Student: The target is an ester cyclase from the Terrabacteria group, and the site mixes aromatic and aliphatic side chains with charged ones. How does a nanobody cover the greasy parts without stranding a charge?

The target sequence: MGTDIALRFYDVYNRQDVGLLDELLAADYVGEVNGTKIVGAAAAKEFIGAFLAGFPDVQYTVHDVVAQADKVVARWTATATHQGSFAGIEPTGKDVTMLGITIFQVAEGKIRGLWNNWDLFGLLQQLRSS

The starting nanobody: QVQLVESGGGLVQAGGSLRLSCAASGSISSDNVMGWYRQAPGKQRELVAAINNAGRTDYADSVKGRFTISRDNAKNTVYLQMNSLKPGDTAVYYCNLVALPGALFEDYWGQGTQVTVSS

The two are predicted to dock like this:
């Protein structure tokens, strides 16, 4: 139940459907990505939309899931092609692989929050290498 | 808004040393990447060195063993110690920060500081 809701979150990326966040996120949703808080569904859509603009073909694969109490932990990789501006870097056309772990907090059939830690340094190395 | 203030550039003889500093001010996420890029006349801007808040580093092959990047997280300041300088190191050096200050990924650049290495 909680695992299903958490894993549907990756359909936002895999199907490029930010509108799905209105079904998945609680009214009091707060996400934290590498220490930055993203408060509410509107900010989450803007954040994910900006990522999809840089990487419109991104595909997340979940490798491990661990669930206990109201928490679901997903270890994932994502692959994409750098096709739009990202972090001020103009499209490079490079294929990239991203690694990360997300902890979801699920309450009353909704995602109330998440903590996402992912390898920003590694992505930037891939985009800015020769 | 994030502002980057660079210092430490100048003229130096080949074989000499310089230390660049770049202080970042403003609201910055705890996970960020700071670094130095350089651009010589007629060339593309290239990575020199990068460092994240945990101390993971990356260096261009041309500077490995001669340059050391470091940071002071309490001051949000990155340093580039440049030893054994060569005329080929002559360039404008730019400080760079990539962070998540809000809902968007942002990169920030300093104005650049000239490093000139004479023979």
């Amino acid at each position: 139940m909680g695992t299903d809701i958490a894993l549907r979150f990756y359909d936002v990326y895999n199907r490029q459907d930010v509108g799905l966040l209105d079904e998945l996120l609680a009214a009091d949703y707060v996400g934290e990505v590498n220490g930055t808080k993203i408060v509410g569904a509107a900010a989450a859509k803007e954040f994910i939309g900006a990522f999809l603009a840089g990487f419109p073909d991104v595909q997340y694969t979940v490798h491990d899931v661990v669930a206990q109490a109201d928490k679901v932990v997903a270890r994932w990789t994502a692959t994409a092609t750098h096709q739009g501006s990202f972090a001020g870097i103009e499209p490079t056309g490079k294929d990239v692989t991203m690694l990360g772990i997300t902890i979801f907090q699920v309450a009353e059939g909704k995602i109330r929050g998440l903590w996402n830690n992912w390898d920003l340094f590694g992505l930037l190395q891939q985009l800015r290498s020769s | 808004q994030v502002q980057l203030v660079e210092s430490g550039g100048g003229l130096v003889q080949a074989g000499g040393s310089l230390r660049l500093s770049c202080a970042a001010s403003g609201s910055i996420s705890s996970d960020n990447v700071m670094g130095w890029y350089r651009q010589a006349p007629g060339k593309q801007r290239e990575l020199v060195a990068a460092i994240n808040n945990a101390g993971r580093t990356d260096y261009a092959d041309s500077v490995k063993g001669r340059f050391t990047i470091s940071r002071d997280n309490a001051k949000n300041t990155v340093y580039l110690q440049m030893n054994s300088l060569k005329p080929g190191d002559t360039a404008v050096y730019y400080c760079n920060l990539v962070a998540l200050p809000g809902a968007l990924f942002e990169d920030y650049w300093g104005q650049g500081t000239q490093v000139t290495v004479s023979s």

Tutor: We can compare mutants, numbering each chain sequentially rather than by an antibody scheme. Every structure and every shift in binding here comes from computation, not measurement.

Student: Take A50->V with I51->Q in the binder's CDR2. Both original residues only graze the target's F121. What is the expected effect?

Tutor: They are expected to diminish binding greatly, so the starting design remains the running best. The mutant has no reliable pose from which to read contacts. Valine may crowd the interface, or glutamine may disturb the nanobody's own packing.

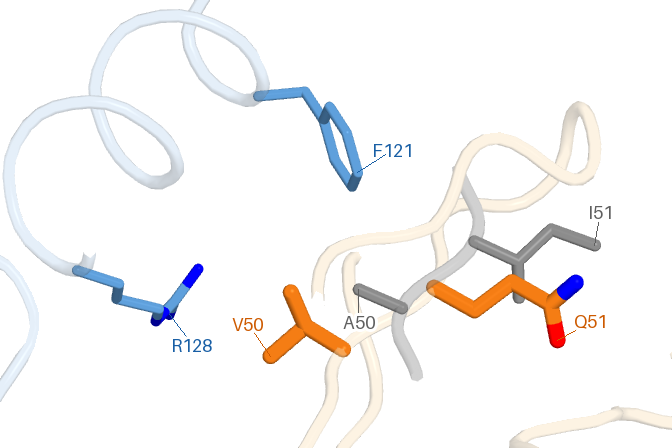
A50->V and I51->Q near the target's F121 and R128, with old side chains gray, new ones orange and target residues blue. These views use one predicted model apiece and draw its polar contacts as dashes; the text goes by what most predictions agree on, which may be fewer bonds.

Student: What about S30->I and D58->E? In CDR1, S30 brushes the target's N34 and G35, while D58 in CDR2 lies against its F121 and Q125.

Tutor: This mutant is likely to gain a great deal of affinity, and becomes the running best. I30 makes no lasting contact. E58 keeps the old partners and adds a salt bridge to the target's R128, although the binder's Y37 loses its hydrogen bond to that arginine. Glutamate's longer reach plausibly helps, but neither mutation is tested alone.

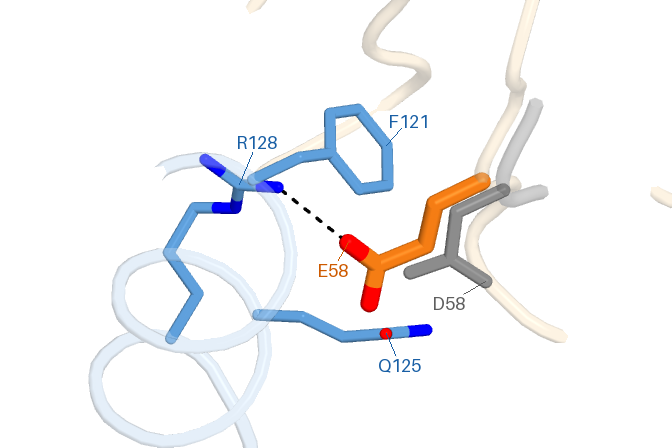
D58->E with the target's F121, Q125 and R128.

Student: In CDR3, F105 nestles among the target's F47, F86, A87, W118 and L120, while E106 has no stable partner. What happens with F105->Y and E106->K?

Tutor: Predicted binding increases, and both mutations join the running best. Y105 keeps the ring's contacts and adds a hydrogen bond to the target's W118, while K106 just skims its A87. A hydroxyl probably suits this cluster because tryptophan offers a polar partner amid the grease, though the charge reversal may contribute too.

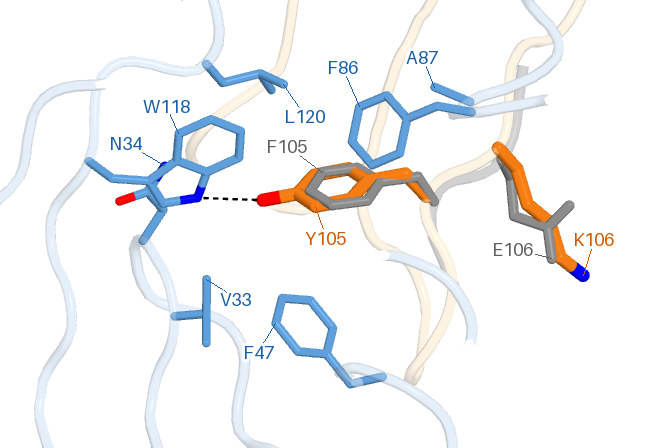
F105->Y and E106->K, with target residues including F47, F86, W118 and L120.

Student: Consider E58->T and L100->F. E58 touches the target's F121 and Q125. L100, in CDR3, touches its V33, T36 and F47, with a backbone hydrogen bond to T36.

Tutor: The pair is expected to weaken binding and is not kept. F100 retains leucine's contacts and reaches the target's I38, and T58 adds a hydrogen bond to Q125, but the binder's A50 leaves F121. These contacts don't readily explain the loss. Removing the acid near the target's R128 may matter, although the salt bridge isn't seen in this model of the running best.

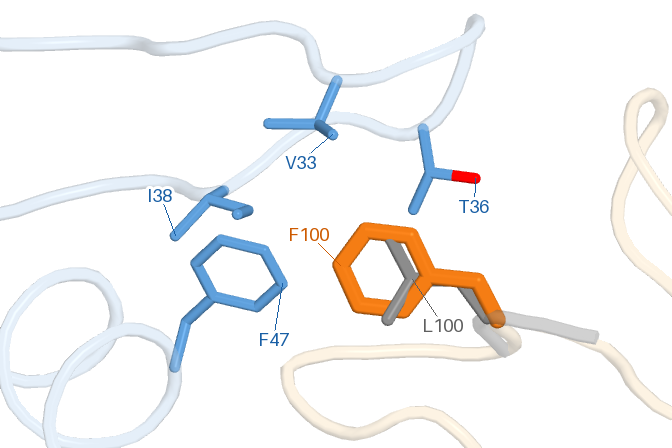
L100->F with the target's V33, T36, I38 and F47.

Student: How do V33->I and Y105->H fare? The binder's V33, in CDR1, rests on the target's F121 and L124, and Y105 sits in the aromatic cluster, bonded to W118.

Tutor: They are likely to lose much affinity, so the running best stands. H105 keeps only the target's F86. I33 trades L124 for L120, and the binder's L100 also shifts toward L120, away from the target's V33 and T36. Histidine may be too small and polar for the cluster, though isoleucine could share the blame.

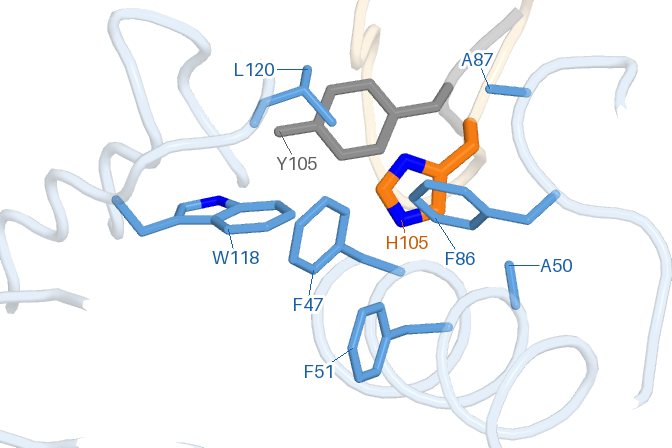
Y105->H with target residues including F47, F86, W118 and L120.

Student: Suppose we introduce V98->T and L100->Y in CDR3. V98 meets the target's L124, and L100 its V33, T36 and F47.

Tutor: Modelled binding decreases sharply, and both are dropped. T98 still meets L124, but Y100 loses the target's V33 and the backbone bond to T36. Each mutation brings a hydroxyl to a largely nonpolar contact, which probably costs water interactions without replacing them.

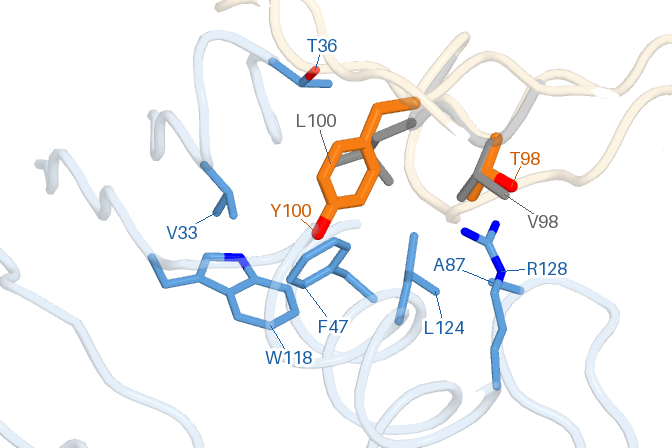
V98->T and L100->Y, with target residues including V33, T36, F47 and L124.

Student: And V33->S with L100->G? The binder's valine covers the target's F121 and L124, and the leucine spans its V33, T36 and F47.

Tutor: That is expected to diminish binding, leaving the running best unchanged. S33 holds only F121, and G100 merely grazes L120. The binder's P101 moves onto the target's V33 and F47, while Y105 loses F47. The loop seems to rearrange, replacing only part of the lost hydrophobic cover.

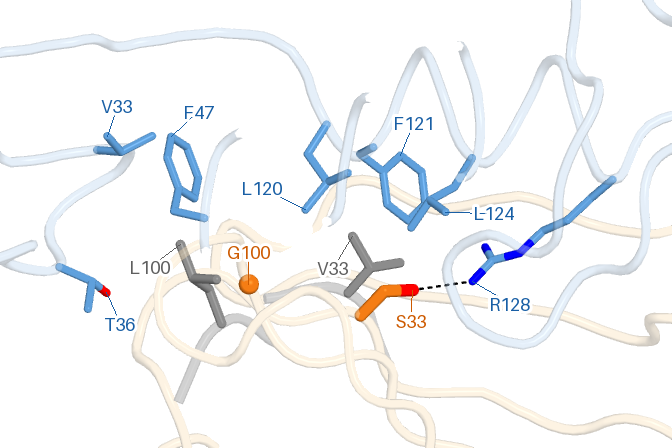
V33->S and L100->G, with target residues including V33, F47, F121 and L124.

Student: Assess N52->F with D107->T. N52 in CDR2 contacts the target's F121, and D107 in CDR3 lies along its A87 and G88.

Tutor: The mutant is likely to lose affinity and is set aside. F52 still contacts just F121. T107 hydrogen-bonds to the backbone of the target's A87, partly through its own backbone, while the binder's Y37 slips off R128. The contacts give no clear cause, though the new ring may be too bulky.

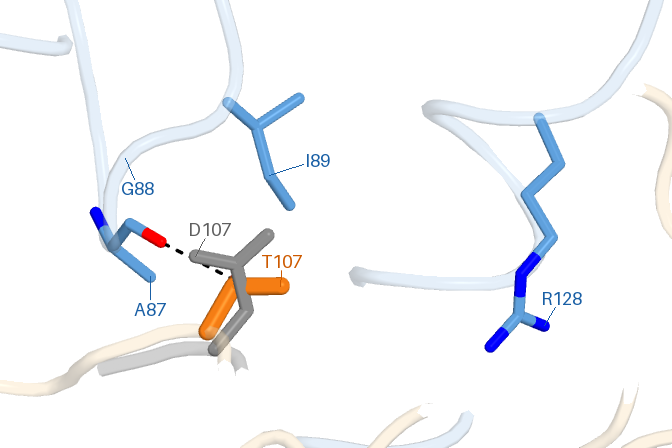
D107->T with the target's A87, G88, I89 and R128.

Student: What if we make I30->S and E58->I? I30 has no consistent partner, and E58 leans on the target's F121 and Q125.

Tutor: Computed binding decreases, so I30 and E58 stay. S30 hydrogen-bonds to the backbone of the target's N34, I58 keeps both neighbours, and the binder's D107 gains a backbone bond to A87. Losing the carboxylate may outweigh these bonds, or I30 may help in a way the contacts don't show.

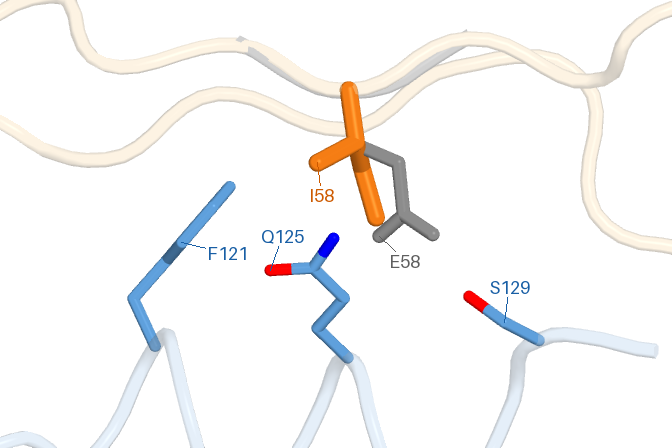
E58->I with the target's F121, Q125 and S129.

Student: Now E58->K and L100->D, replacing the acid beside the target's F121 and Q125 and the leucine on its V33, T36 and F47?

Tutor: They are expected to diminish binding severely, and neither is retained. K58 touches only Q125, and D100 scarcely reaches T36, while the binder's P101 and L104 move onto F47. Lysine may be repelled by the target's R128, and aspartate is a poor match for a greasy patch.

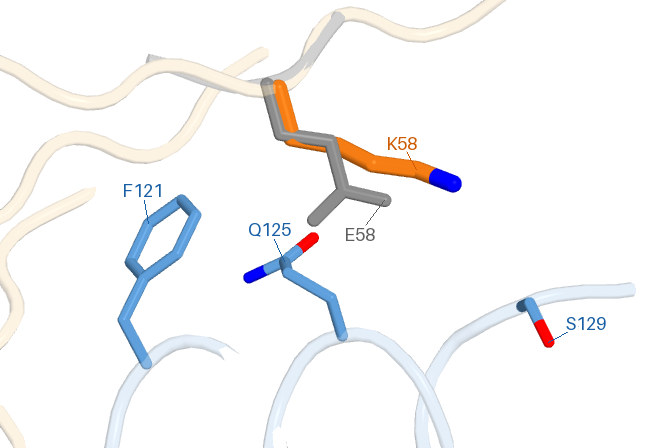
E58->K with the target's F121, Q125 and S129.

Student: How about N52->R with E58->N? Both original residues contact the target's F121, and E58 also meets Q125.

Tutor: A large loss of affinity is likely, so the running best holds. R52 stays on F121. N58 keeps its neighbours and hydrogen-bonds to the target's Q125 and S129, but the binder's A50 loses F121. Removing an acid and adding a base probably sits badly near the target's R128, despite the new bonds.

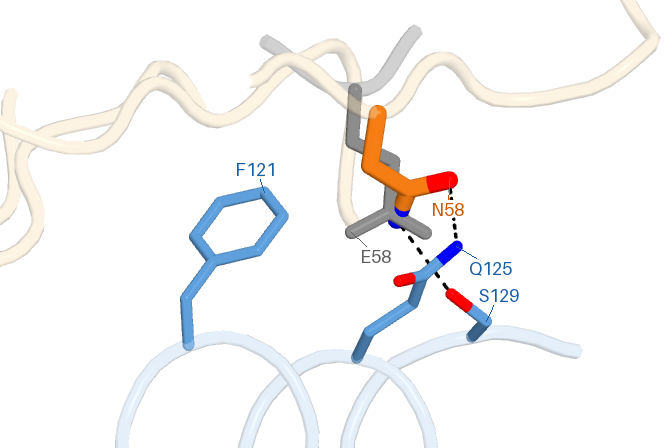
E58->N with the target's F121, Q125 and S129.

Student: What happens with S29->R and N96->R? S29 in CDR1 lightly touches the target's T36, and N96 in CDR3 has no persistent contact in the running best.

Tutor: Predicted binding falls steeply, and the pair is discarded. No dependable pose emerges, so any reason is tentative. In the starting design N96 hydrogen-bonds to the target's R128, so an arginine there could crowd and repel it.

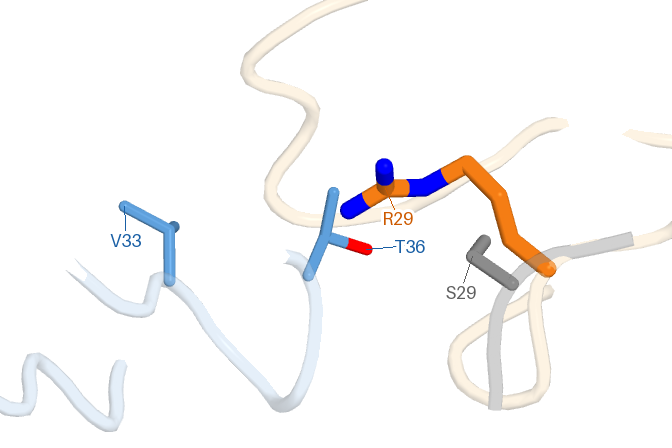
S29->R near the target's V33 and T36, with the mutant laid onto the earlier design's pose.

Student: Take P101->I and D107->G in CDR3. P101 makes no regular contact, and D107 rests against the target's A87 and G88.

Tutor: They are expected to enhance binding, and this becomes the running best. I101 finds no lasting partner either, but G107 forms a backbone-to-backbone hydrogen bond with A87, and the binder's A103 gains the target's A43 and F47. L100 loses its backbone bond to T36, and Y37 its packing against R128. Replacing proline and adding glycine may let the loop settle better. The A87 bond alone seems insufficient, since it also appears in mutants that fare worse.

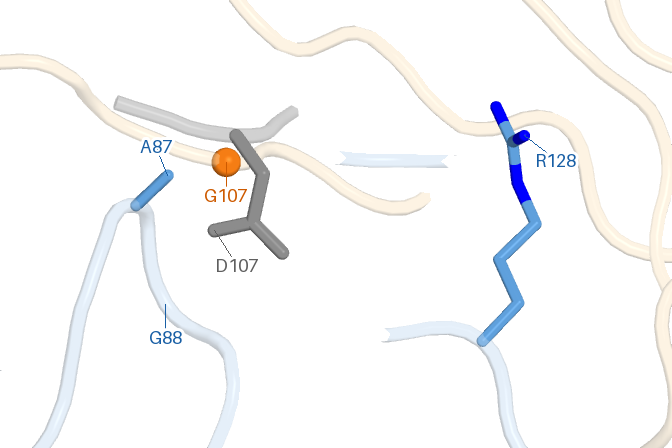
D107->G with the target's A87, G88 and R128.

Student: And E58->T with Y105->R? E58 now shows its salt bridge to the target's R128, alongside F121 and Q125. Y105 still occupies the aromatic cluster.

Tutor: This mutant is likely to lose affinity and is not adopted. T58 swaps the salt bridge for a hydrogen bond to Q125, while the binder's R56 loses its own bond to that glutamine. R105 keeps the target's F86, A87 and L120 but loses F47 and W118. Arginine's chain probably mimics only part of the ring's packing.

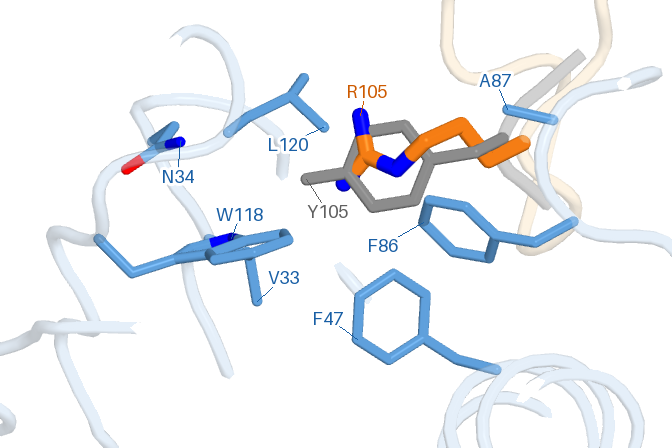
Y105->R with target residues including F47, F86, W118 and L120.

Student: What of S29->Q and A103->R? S29 grazes the target's T36, and A103 in CDR3 fits against its A43, E46 and F47.

Tutor: Modelled binding decreases, so neither is kept. Q29 still only grazes T36. R103 forms a salt bridge with E46 but gives up F47, and the binder's L104 loses E46. An exposed ion pair may not repay the close fit of alanine.

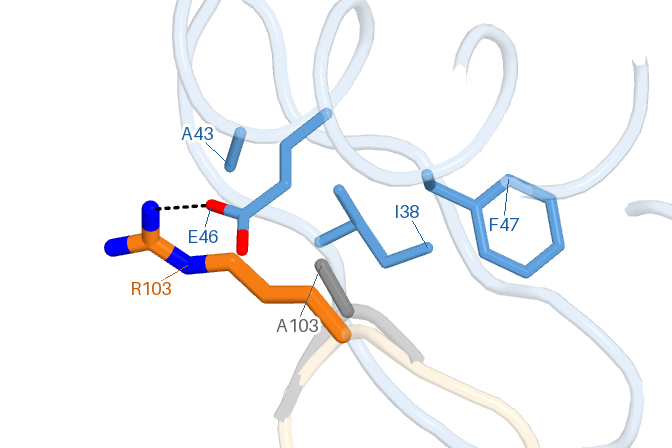
A103->R with the target's I38, A43, E46 and F47.

Student: Which design comes out best overall?

Tutor: The one carrying S30->I, D58->E, F105->Y, E106->K, P101->I and D107->G. It is predicted to bind far better than the start, with a confidently modelled interface.

Its sequence: QVQLVESGGGLVQAGGSLRLSCAASGSISIDNVMGWYRQAPGKQRELVAAINNAGRTEYADSVKGRFTISRDNAKNTVYLQMNSLKPGDTAVYYCNLVALIGALYKGYWGQGTQVTVSS

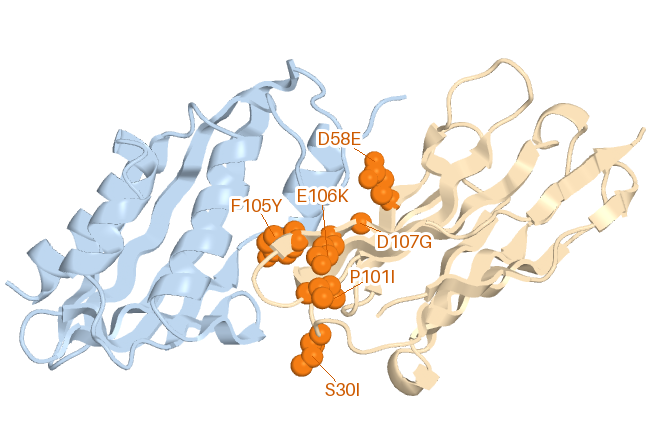
The whole final complex, with the target pale blue, the binder pale orange and side chains that differ from the start as orange spheres.

Student: So what does this target want from a binder?

Tutor: The mutations come in pairs, so individual preferences are inferences. The predictions favor tyrosine at binder position 105, filling the target's F47, F86, W118 and L120 cluster and bonding to W118. They favor glutamate at 58, within reach of the target's R128, with the binder's R56 paired to the target's D119 and its D31 bonded to N34.

Modest nonpolar side chains suit the rest: the binder's V33 and V98 on the target's L124, L100 on its V33, T36 and F47, and alanines at 50 and 103 against its F121 and F47 respectively. Isoleucine at 101 with glycine at 107 appears to help CDR3 fit.

The predictions argue against positive charge near the target's R128, polar or charged replacements for the binder's L100 and Y105, and extra bulk at 50, 52 or 103. They do not reliably reward a new hydrogen bond or salt bridge that costs packing elsewhere.